Substitutions in a nanobody designed against Chironomus acylphosphatase

The target is acylphosphatase from the midge Chironomus. The site spans two helical stretches, Asp31 to Ala36 and Glu60 to Ile71, a loop from Gly72 to Ser76, and the strand residues Lys77 and Ile78.

Target sequence: MGMDDTNLLVQCDFEVYGHVQGVGFTKHCRDNCLNAGIHGWVKNSKKGTIVGKMQGLKPEVDKMVEWLRHIGCPGSKIEKCEFENWNTINRVDYKDFEIRF

Starting nanobody: EVQLVESGGGLVRAGGSLRLSCAASLRTSSISILWMGWFRQDPGKEREFVAAIRSSDDYASYPDSVKGRFTISKDNARNAVYLQMNNLKPEDTAVYYCAVYTYSTRYGPFNKYWGQGTQVTVSS

Here is the predicted structure of the unmutated complex.
Amino acid sequence: MGMDDTNLLVQCDFEVYGHVQGVGFTKHCRDNCLNAGIHGWVKNSKKGTIVGKMQGLKPEVDKMVEWLRHIGCPGSKIEKCEFENWNTINRVDYKDFEIRF
Amino acid sequence: EVQLVESGGGLVRAGGSLRLSCAASLRTSSISILWMGWFRQDPGKEREFVAAIRSSDDYASYPDSVKGRFTISKDNARNAVYLQMNNLKPEDTAVYYCAVYTYSTRYGPFNKYWGQGTQVTVSS
């Protein structure tokens, strides 16, 4: 990993499997992302997972990835988490971080 | 803002057991611990996740490589986490690092702090 990637803006899509709906996961995810300056969205999917997109500075996105993989909100049980469409970006596409329905 | 003190590493024969300990010292009351856990690292490789325990409800997470052999536990009064390692294999040889994930309104939502590491060596 490059030594000067603290200013690198990245994005990814995520999907979280497990006992992750009905436990406040989207609210915690939104609050954490807003506080980290991460833009994007999160929602409960129809198949019972949590899905979303993150855009932000690489160090902050990397910490959210660890939260999504290993930590989760109180009451959740994470079975697996998939990340796709990783790339660098020049600007964020969202005004903030919102919960979609 | 968080200091970690690790102990319990050492040399053990395959099939043996070790118990690692890590205590966190929080500098200010505005910092809350979300998770404590353990990672391990061979020289020249990335750190590998070993175990984590969530402070709110003691939910523990492990990779398949250690599941059933390692048990993480915590003492909330001491801000301490323990890793009981049973049935150790030569593959478990590594430097083990304590990690703490915190939330703080002052320093942002996620800060990750590392201990200095403790060597675990499993001989055949």
């Amino acid at each position: 990993m490059g030594m000067d990637d603290t200013n690198l803006l990245v994005q990814c899509d995520f999907e979280v499997y497990g006992h992750v709906q009905g436990v406040g996961f989207t609210k915690h995810c939104r609050d954490n992302c807003l506080n980290a300056g991460i833009h994007g969205w999160v929602k409960n999917s129809k198949k019972g997972t949590i899905v979303g997109k993150m855009q932000g500075l690489k160090p902050e996105v990397d910490k959210m990835v660890e939260w999504l993989r290993h930590i989760g909100c109180p009451g959740s049980k994470i079975e697996k988490c998939e990340f796709e469409n990783w790339n660098t970006i020049n600007r964020v596409d969202y005004k903030d971080f919102e919960i979609r329905f | 803002e968080v200091q970690l003190v690790e102990s319990g590493g050492g040399l053990v024969r395959a099939g043996g057991s070790l118990r690692l300990s890590c205590a966190a010292s929080l500098r200010t009351s505005s910092i809350s611990i979300l998770w404590m856990g353990w990672f391990r690292q061979d020289p020249g490789k990335e750190r590998e996740f070993v175990a984590a325990i969530r402070s709110s409800d003691d939910y523990a997470s492990y990779p398949d490589s250690v599941k059933g052999r390692f048990t993480i536990s915590k003492d909330n009064a001491r801000n301490a986490v323990y890793l009981q390692m049973n049935n150790l294999k030569p593959e478990d040889t590594a430097v083990y690092y304590c990690a703490v994930y915190t939330y703080s309104t002052r320093y942002g939502p996620f800060n990750k702090y590392w201990g200095q590491g403790t060597q675990v060596t499993v001989s055949s």

Residues are numbered sequentially along each chain, without an antibody numbering scheme. All structures and outcomes here are computed, and none has been checked by experiment.

At the start, the binder's CDR2 faces the target's loop and strand, while CDR3 lies against the helices. Between them, Trp35 of CDR1 meets target Ile71, and framework Phe49 meets target His70. Substituted residues always belong to the binder. Each design is made from the running best and compared with it, beginning with the starting nanobody.

The first design changes Tyr59 to Trp and Phe110 to Glu, and comes out behind in the prediction. Tyr59 in CDR2 rests against target Lys77, while Phe110 in CDR3 sits among target Asn32, Lys63, Met64 and Trp67. The variant cannot be placed reliably, so its contacts are unknown. A carboxylate in the partly hydrophobic setting of position 110 is a plausible cost, though the bulkier Trp may also matter.

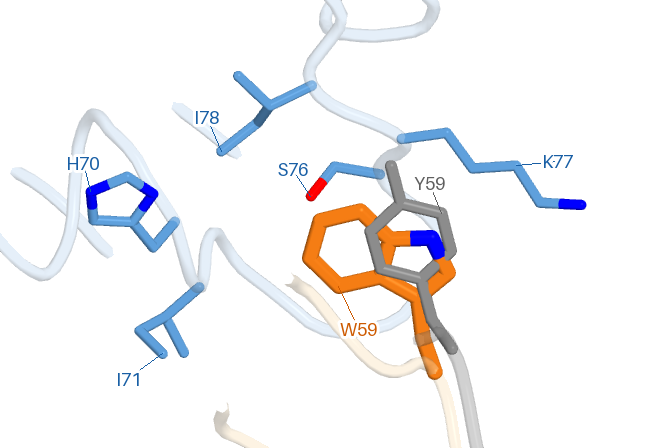
Tyr59 to Trp near target Ser76, Lys77 and Ile78, with the old side chain gray, the new one orange and target residues blue, as in all the close-ups. The close-ups each come from a single predicted structure, whose polar contacts are dashed; the text goes by what most predictions agree on, which may be fewer bonds.

With Ser61 to Leu and Phe110 to Tyr, predicted binding is reduced. Ser61 in CDR2 only grazes target His70, and no dependable binding geometry emerges for the variant. Leu may be a poor fit there, or the hydroxyl added at 110 may be unwelcome beside target Met64 and Trp67.

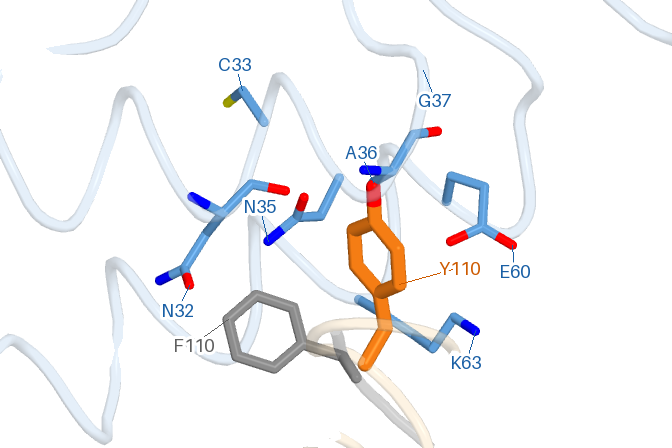
Phe110 to Tyr, overlaid on the earlier pose, near target Asn32, Ala36, Glu60 and Lys63.

Tyr101 to Arg, alone, is predicted to be deleterious. This CDR3 tyrosine lies against target Glu66 and hydrogen bonds to it. Arg could in principle pair with that acid, yet the model finds no convincing complex. The position may need a ring more than a charge, especially with target Lys63 nearby.

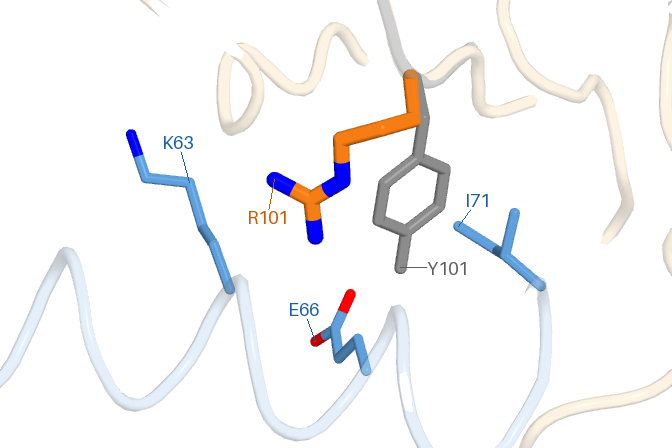
Tyr101 to Arg, overlaid on the earlier pose, with target Lys63, Glu66 and Ile71.

The modelled interface deteriorates with Arg54 to Tyr and Tyr103 to Arg. Arg54 in CDR2 hydrogen bonds to the backbone of target Ile71, Cys73 and Ser76, whereas Tyr103 in CDR3 just brushes target Asn35. The variant's placement is uncertain. Tyr cannot offer the spread of hydrogen-bond donors that a guanidinium group does, which makes position 54 the likelier cause.

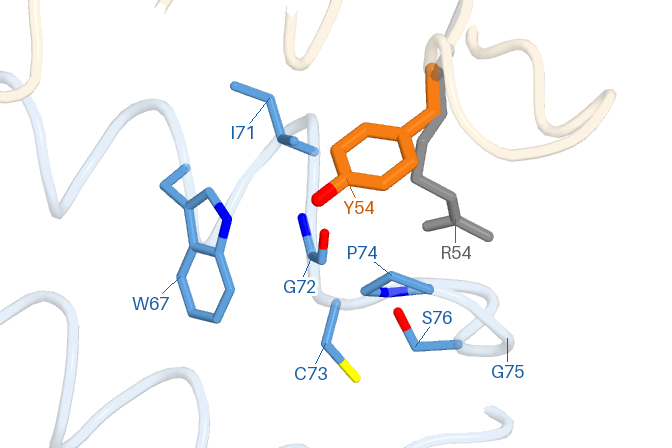
Arg54 to Tyr, overlaid on the earlier pose, beside target Ile71 to Ser76.

Combining Tyr59 to Phe with Tyr101 to Lys comes out behind in the prediction, with no trustworthy arrangement of the two proteins. Both substitutions remove a hydroxyl, and Lys also replaces the ring lying against target Glu66. The result echoes Arg at 101, although the change beside target Lys77 could contribute.

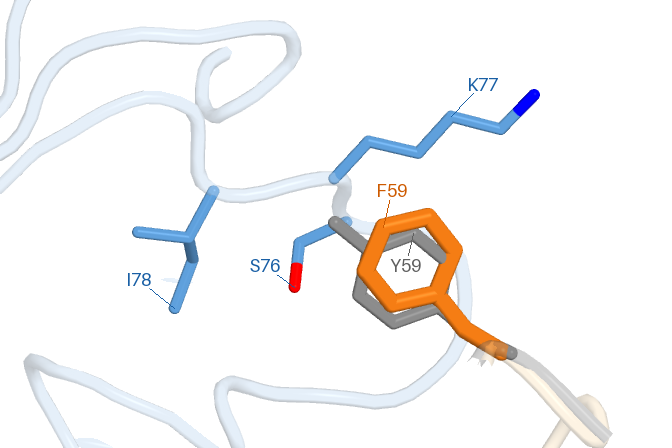
Tyr59 to Phe, overlaid on the earlier pose, with target Ser76, Lys77 and Ile78.

Ser56 to Asn is predicted to be deleterious. Ser56 in CDR2 makes only glancing contact with target Pro74, and the Asn variant has no settled position on the target. So light a contact does not explain the loss, though there may be little room here.

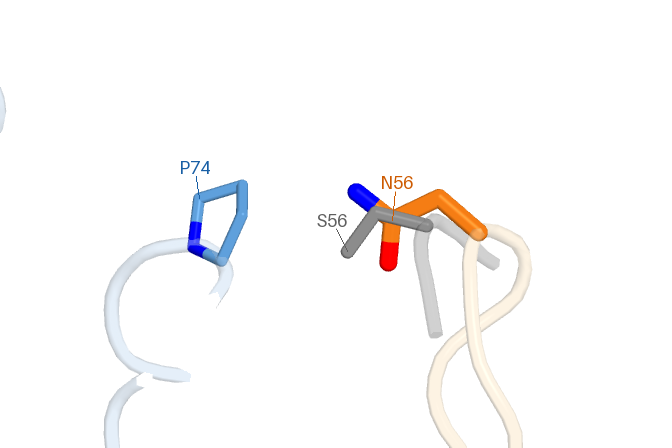
Ser56 to Asn beside target Pro74.

When Tyr59 to Phe is made by itself, predicted binding is reduced. Phe retains the ring that rests on target Lys77, but the complex is no longer modelled with confidence. Since the hydroxyl is the only difference, it appears to be useful at this edge of the site.

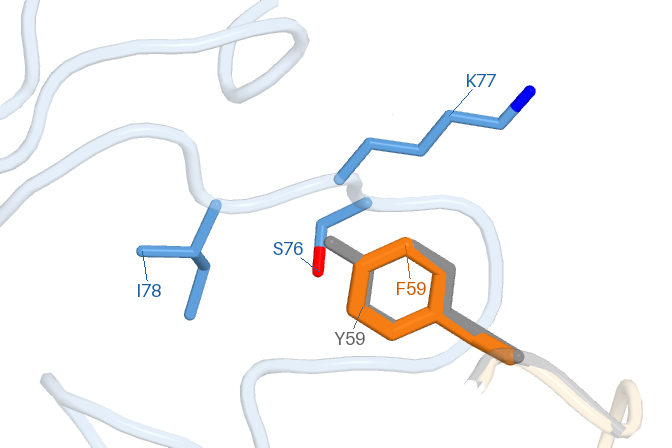
Tyr59 to Phe, overlaid on the earlier pose, next to target Ser76, Lys77 and Ile78.

Ser61 to Ala comes out behind in the prediction. The faint contact with target His70 explains little, and the variant gives no reliable geometry to inspect. Both Ala and the earlier Leu lack serine's hydroxyl, which suggests a preference for a small polar residue.

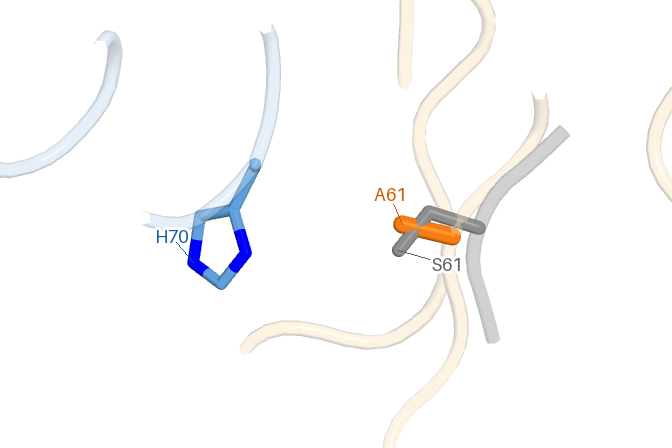
Ser61 to Ala beside target His70.

With Tyr101 to Phe and Phe110 to Met, the modelled interface improves. Phe101 gives up the hydrogen bond to target Glu66 but lies against target Lys63, Glu66 and Ile71. Met110 loses the contact with target Asn32, keeps those with Met64 and Trp67, and preserves a backbone hydrogen bond to target Lys63. A nonpolar ring and a flexible hydrophobic chain may fit this helix more snugly, although their contributions cannot be separated. This design becomes the running best.

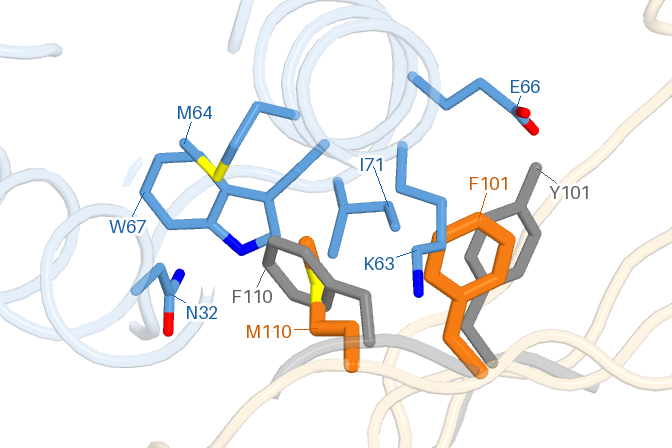
Phe110 to Met and Tyr101 to Phe among target Asn32, Lys63, Met64, Glu66, Trp67 and Ile71.

Asp57 to Asn together with Pro109 to Trp falls far behind in the prediction. In the running best, Asp57 in CDR2 skims target Pro74 and Gly75, and Pro109 in CDR3 skims target Asn35. The variant cannot be positioned with any certainty. These slight contacts do not account for so large a loss, though exchanging proline for a bulky indole could reshape CDR3.

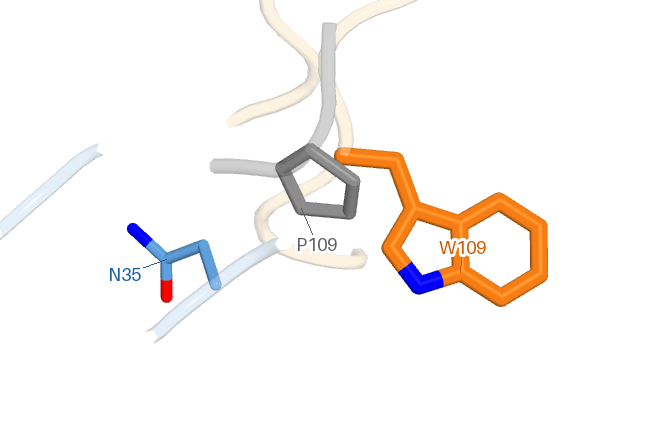
Pro109 to Trp, overlaid on the earlier pose, beside target Asn35.

Lys112 to Ile is predicted to be beneficial. Lys112 in CDR3 forms a salt bridge with target Glu66, whereas Ile lies against both target Lys63 and Glu66. Elsewhere, binder Tyr59 loses a hydrogen bond to the backbone of target Ile78. Charged side chains have hydrocarbon stems, and covering these may be worth more than an ion pair that competes with water. Ile112 joins the running best.

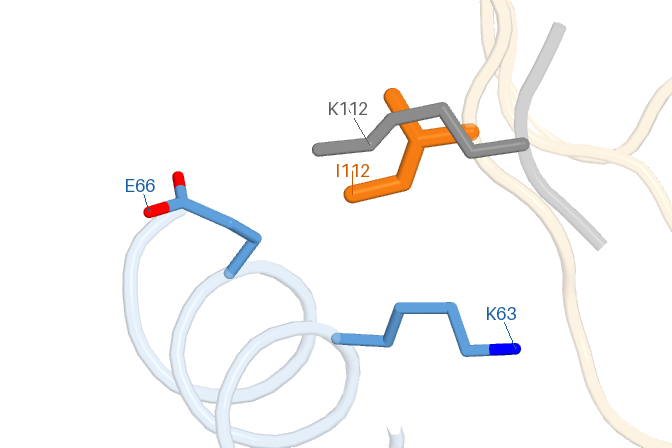
Lys112 to Ile with target Lys63 and Glu66.

The modelled interface deteriorates sharply with Trp35 to Phe, Arg54 to Tyr and Ile112 to Asp. No credible complex remains. The substitutions shrink the ring against target His70 and Ile71, remove the arginine that grips the loop's backbone, and put an acid where Ile meets target Glu66. The last two are the more obvious chemical suspects, but neither is isolated.

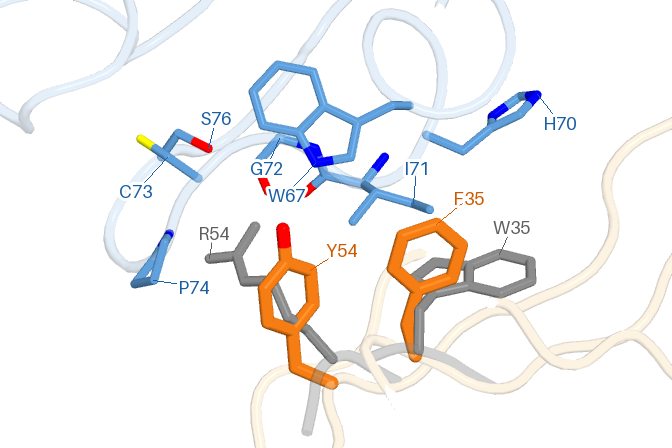
Arg54 to Tyr and Trp35 to Phe, overlaid on the earlier pose, near target Trp67, His70, Ile71, Cys73 and Ser76.

For Leu34 to Ile with Tyr103 to Trp, predicted binding is reduced. Position 34 in CDR1 makes no persistent contact with the target in either form, while Trp103 gains one with target Asn32 that Tyr lacks. The contacts do not explain the decline. The branching of Ile close to the backbone might affect the binder's own structure.

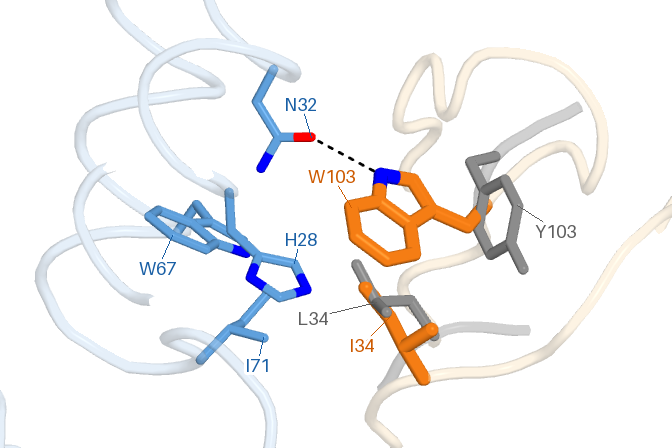
Tyr103 to Trp and Leu34 to Ile, shown with target His28, Asn32, Trp67 and Ile71.

Arg54 to Ile with Ser56 to Met is predicted to be strongly deleterious, and the model cannot settle on a placement. Ile has no side-chain donors to replace the arginine's hydrogen bonds to target Ile71, Cys73 and Ser76. Met may also be too long for the spot where Ser56 now rests against target Pro74.

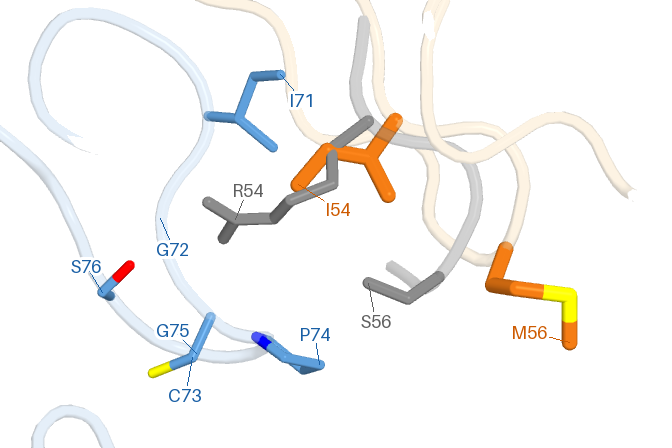
Arg54 to Ile and Ser56 to Met, overlaid on the earlier pose, along target Ile71 to Ser76.

A design with Tyr59 to Phe and Tyr107 to Asp comes out behind in the prediction. Phe59 still lies against target Lys77, and position 107 in CDR3 has no lasting target contact before or after. The contacts leave the loss unexplained, but it agrees with the earlier result for Phe59 alone.

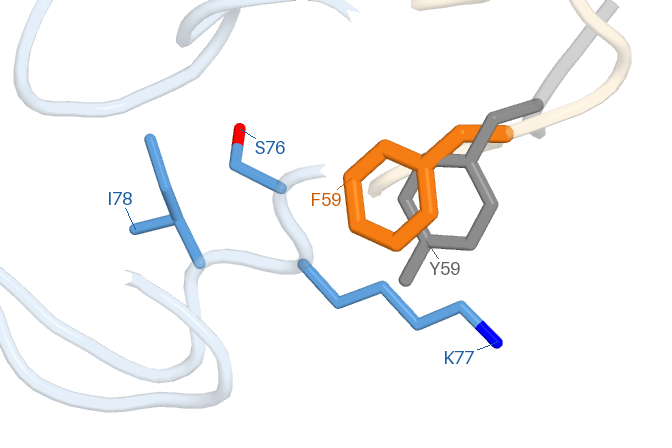
Tyr59 to Phe with target Ser76, Lys77 and Ile78.

With Trp35 to Ala, Gly108 to Leu and Pro109 to Lys, predicted binding is greatly improved. Ala35 keeps contact with target Ile71 but lets go of His70. In CDR3, Leu108 makes a backbone hydrogen bond to target Asn35, which Gly only grazes. Pro109 lies against target Ala36 and Glu60, and Lys in its place forms a salt bridge with Glu60, despite the like charge of target Lys63 close by.

Elsewhere, binder Tyr59 and Ser61 gain hydrogen bonds to the backbone of target Ile78 and His70, respectively, and binder Met110 trades its hydrogen bond to target Lys63 for packing. Removing the large Trp may let the binder settle differently while CDR3 gains polar anchors, but no one substitution can take the credit. All three pass into the running best.

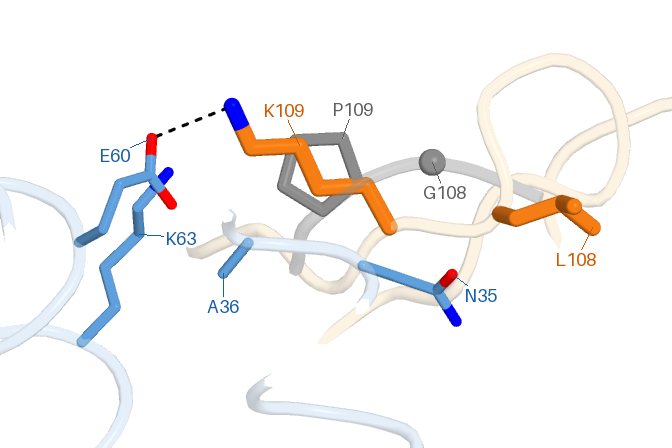
Pro109 to Lys and Gly108 to Leu with target Asn35, Ala36, Glu60 and Lys63.

Arg54 to His with Ser56 to Met is predicted to be deleterious. His54 keeps the hydrogen bond to the backbone of target Ile71 but loses those to Cys73 and Ser76, probably because it is too short. Met56 no longer holds against target Pro74, and binder Ser61 loses its bond to target His70.

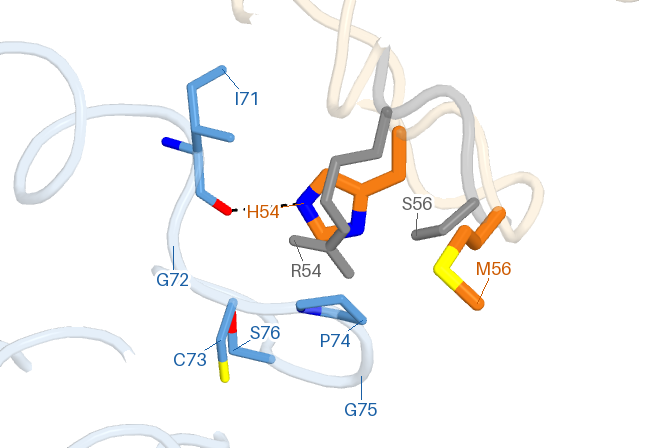
Arg54 to His and Ser56 to Met along target Ile71 to Ser76.

Ser55 to Trp with Tyr103 to Trp comes out ahead in the prediction. Position 55 in CDR2 has no consistent target contact in either form, and Trp103 adds only a light touch on target Asp31 and Asn32. Binder Lys109 gains contact with target Asn35, while binder Tyr59 loses its bond to target Ile78. These shifts do not clearly explain the gain, and Trp103 also appears in an earlier design that falls behind, so its own value is uncertain. Both tryptophans enter the running best.

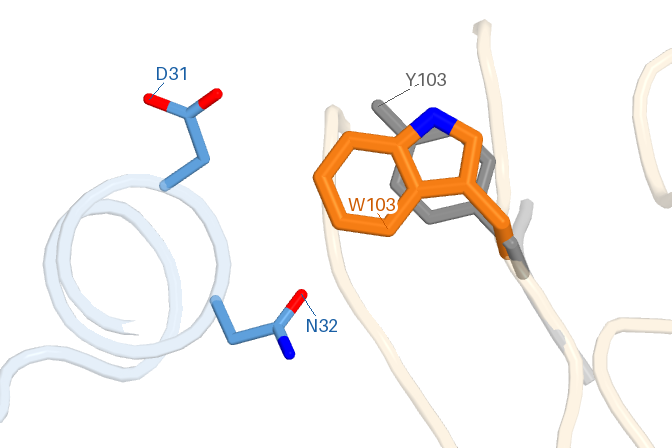
Tyr103 to Trp beside target Asp31 and Asn32.

With Arg54 to Val and Tyr107 to Arg, the modelled interface deteriorates severely. Val54 scarcely reaches target Ile71, and the arginine's hydrogen bonds to the loop vanish. Binder Ser56, Asp57 and Ser61 also lose their contacts with target Pro74, Gly75 and His70, respectively. Position 107 brushes target Asn35 both before and after, so the likely cause is that CDR2 loses its anchor.

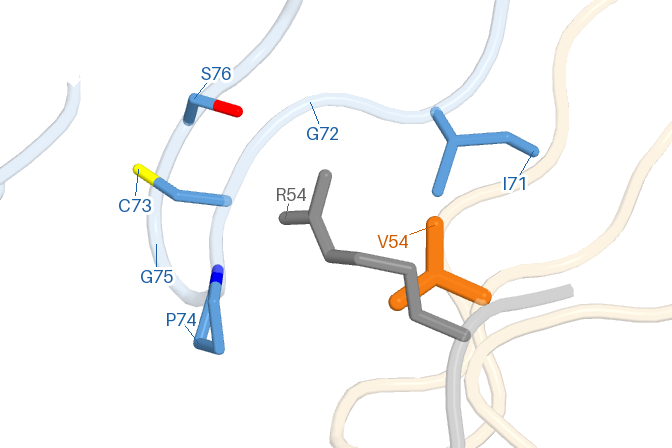
Arg54 to Val beside target Ile71 to Ser76.

The best design overall is therefore the one that adds Trp55 and Trp103, and it also carries Ala35, Phe101, Leu108, Lys109, Met110 and Ile112. It comes out far ahead of the start in the prediction, with a confidently modelled interface.

Final nanobody: EVQLVESGGGLVRAGGSLRLSCAASLRTSSISILAMGWFRQDPGKEREFVAAIRWSDDYASYPDSVKGRFTISKDNARNAVYLQMNNLKPEDTAVYYCAVFTWSTRYLKMNIYWGQGTQVTVSS

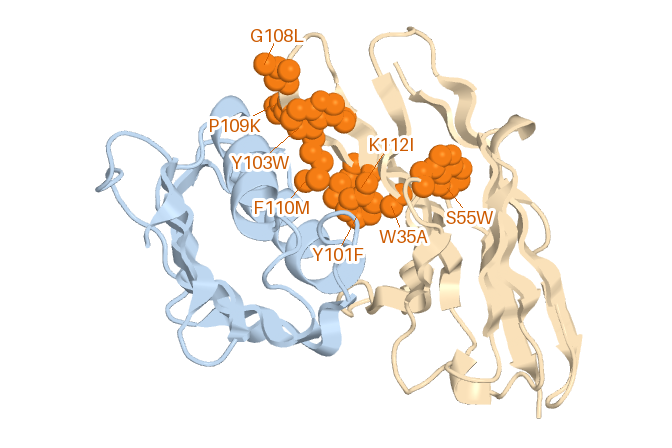
The whole final complex, with the target pale blue, the binder pale orange and side chains that differ from the start as orange spheres.

At the target's loop, the predictions favor a long hydrogen-bond donor, the binder's Arg54, reaching the backbone of target Ile71, Cys73 and Ser76. Every design that replaces it falls behind, though each also carries another substitution. Around it they favor the binder's small Ser56 against target Pro74, Asp57 bonded to target Gly75, Tyr59 with its hydroxyl intact beside target Lys77, and Ser61 bonded to target His70, which framework Phe39 and Phe49 also contact.

Along the helix from target Lys63 to Ile71, they favor hydrophobic binder side chains: a ring at 101, a flexible Met at 110 and Ile at 112, with a small Ala tolerated at 35. Polar contacts complete this side, with binder Lys109 paired to target Glu60, the backbone of binder Leu108 bonded to target Asn35, and binder Asn111 bonded to target Lys63. The predictions argue against charged residues at 101, 110 and 112, even where target Glu66 seems to invite a salt bridge, and against enlarging Ser56 or stripping the hydroxyl from Tyr59 or Ser61.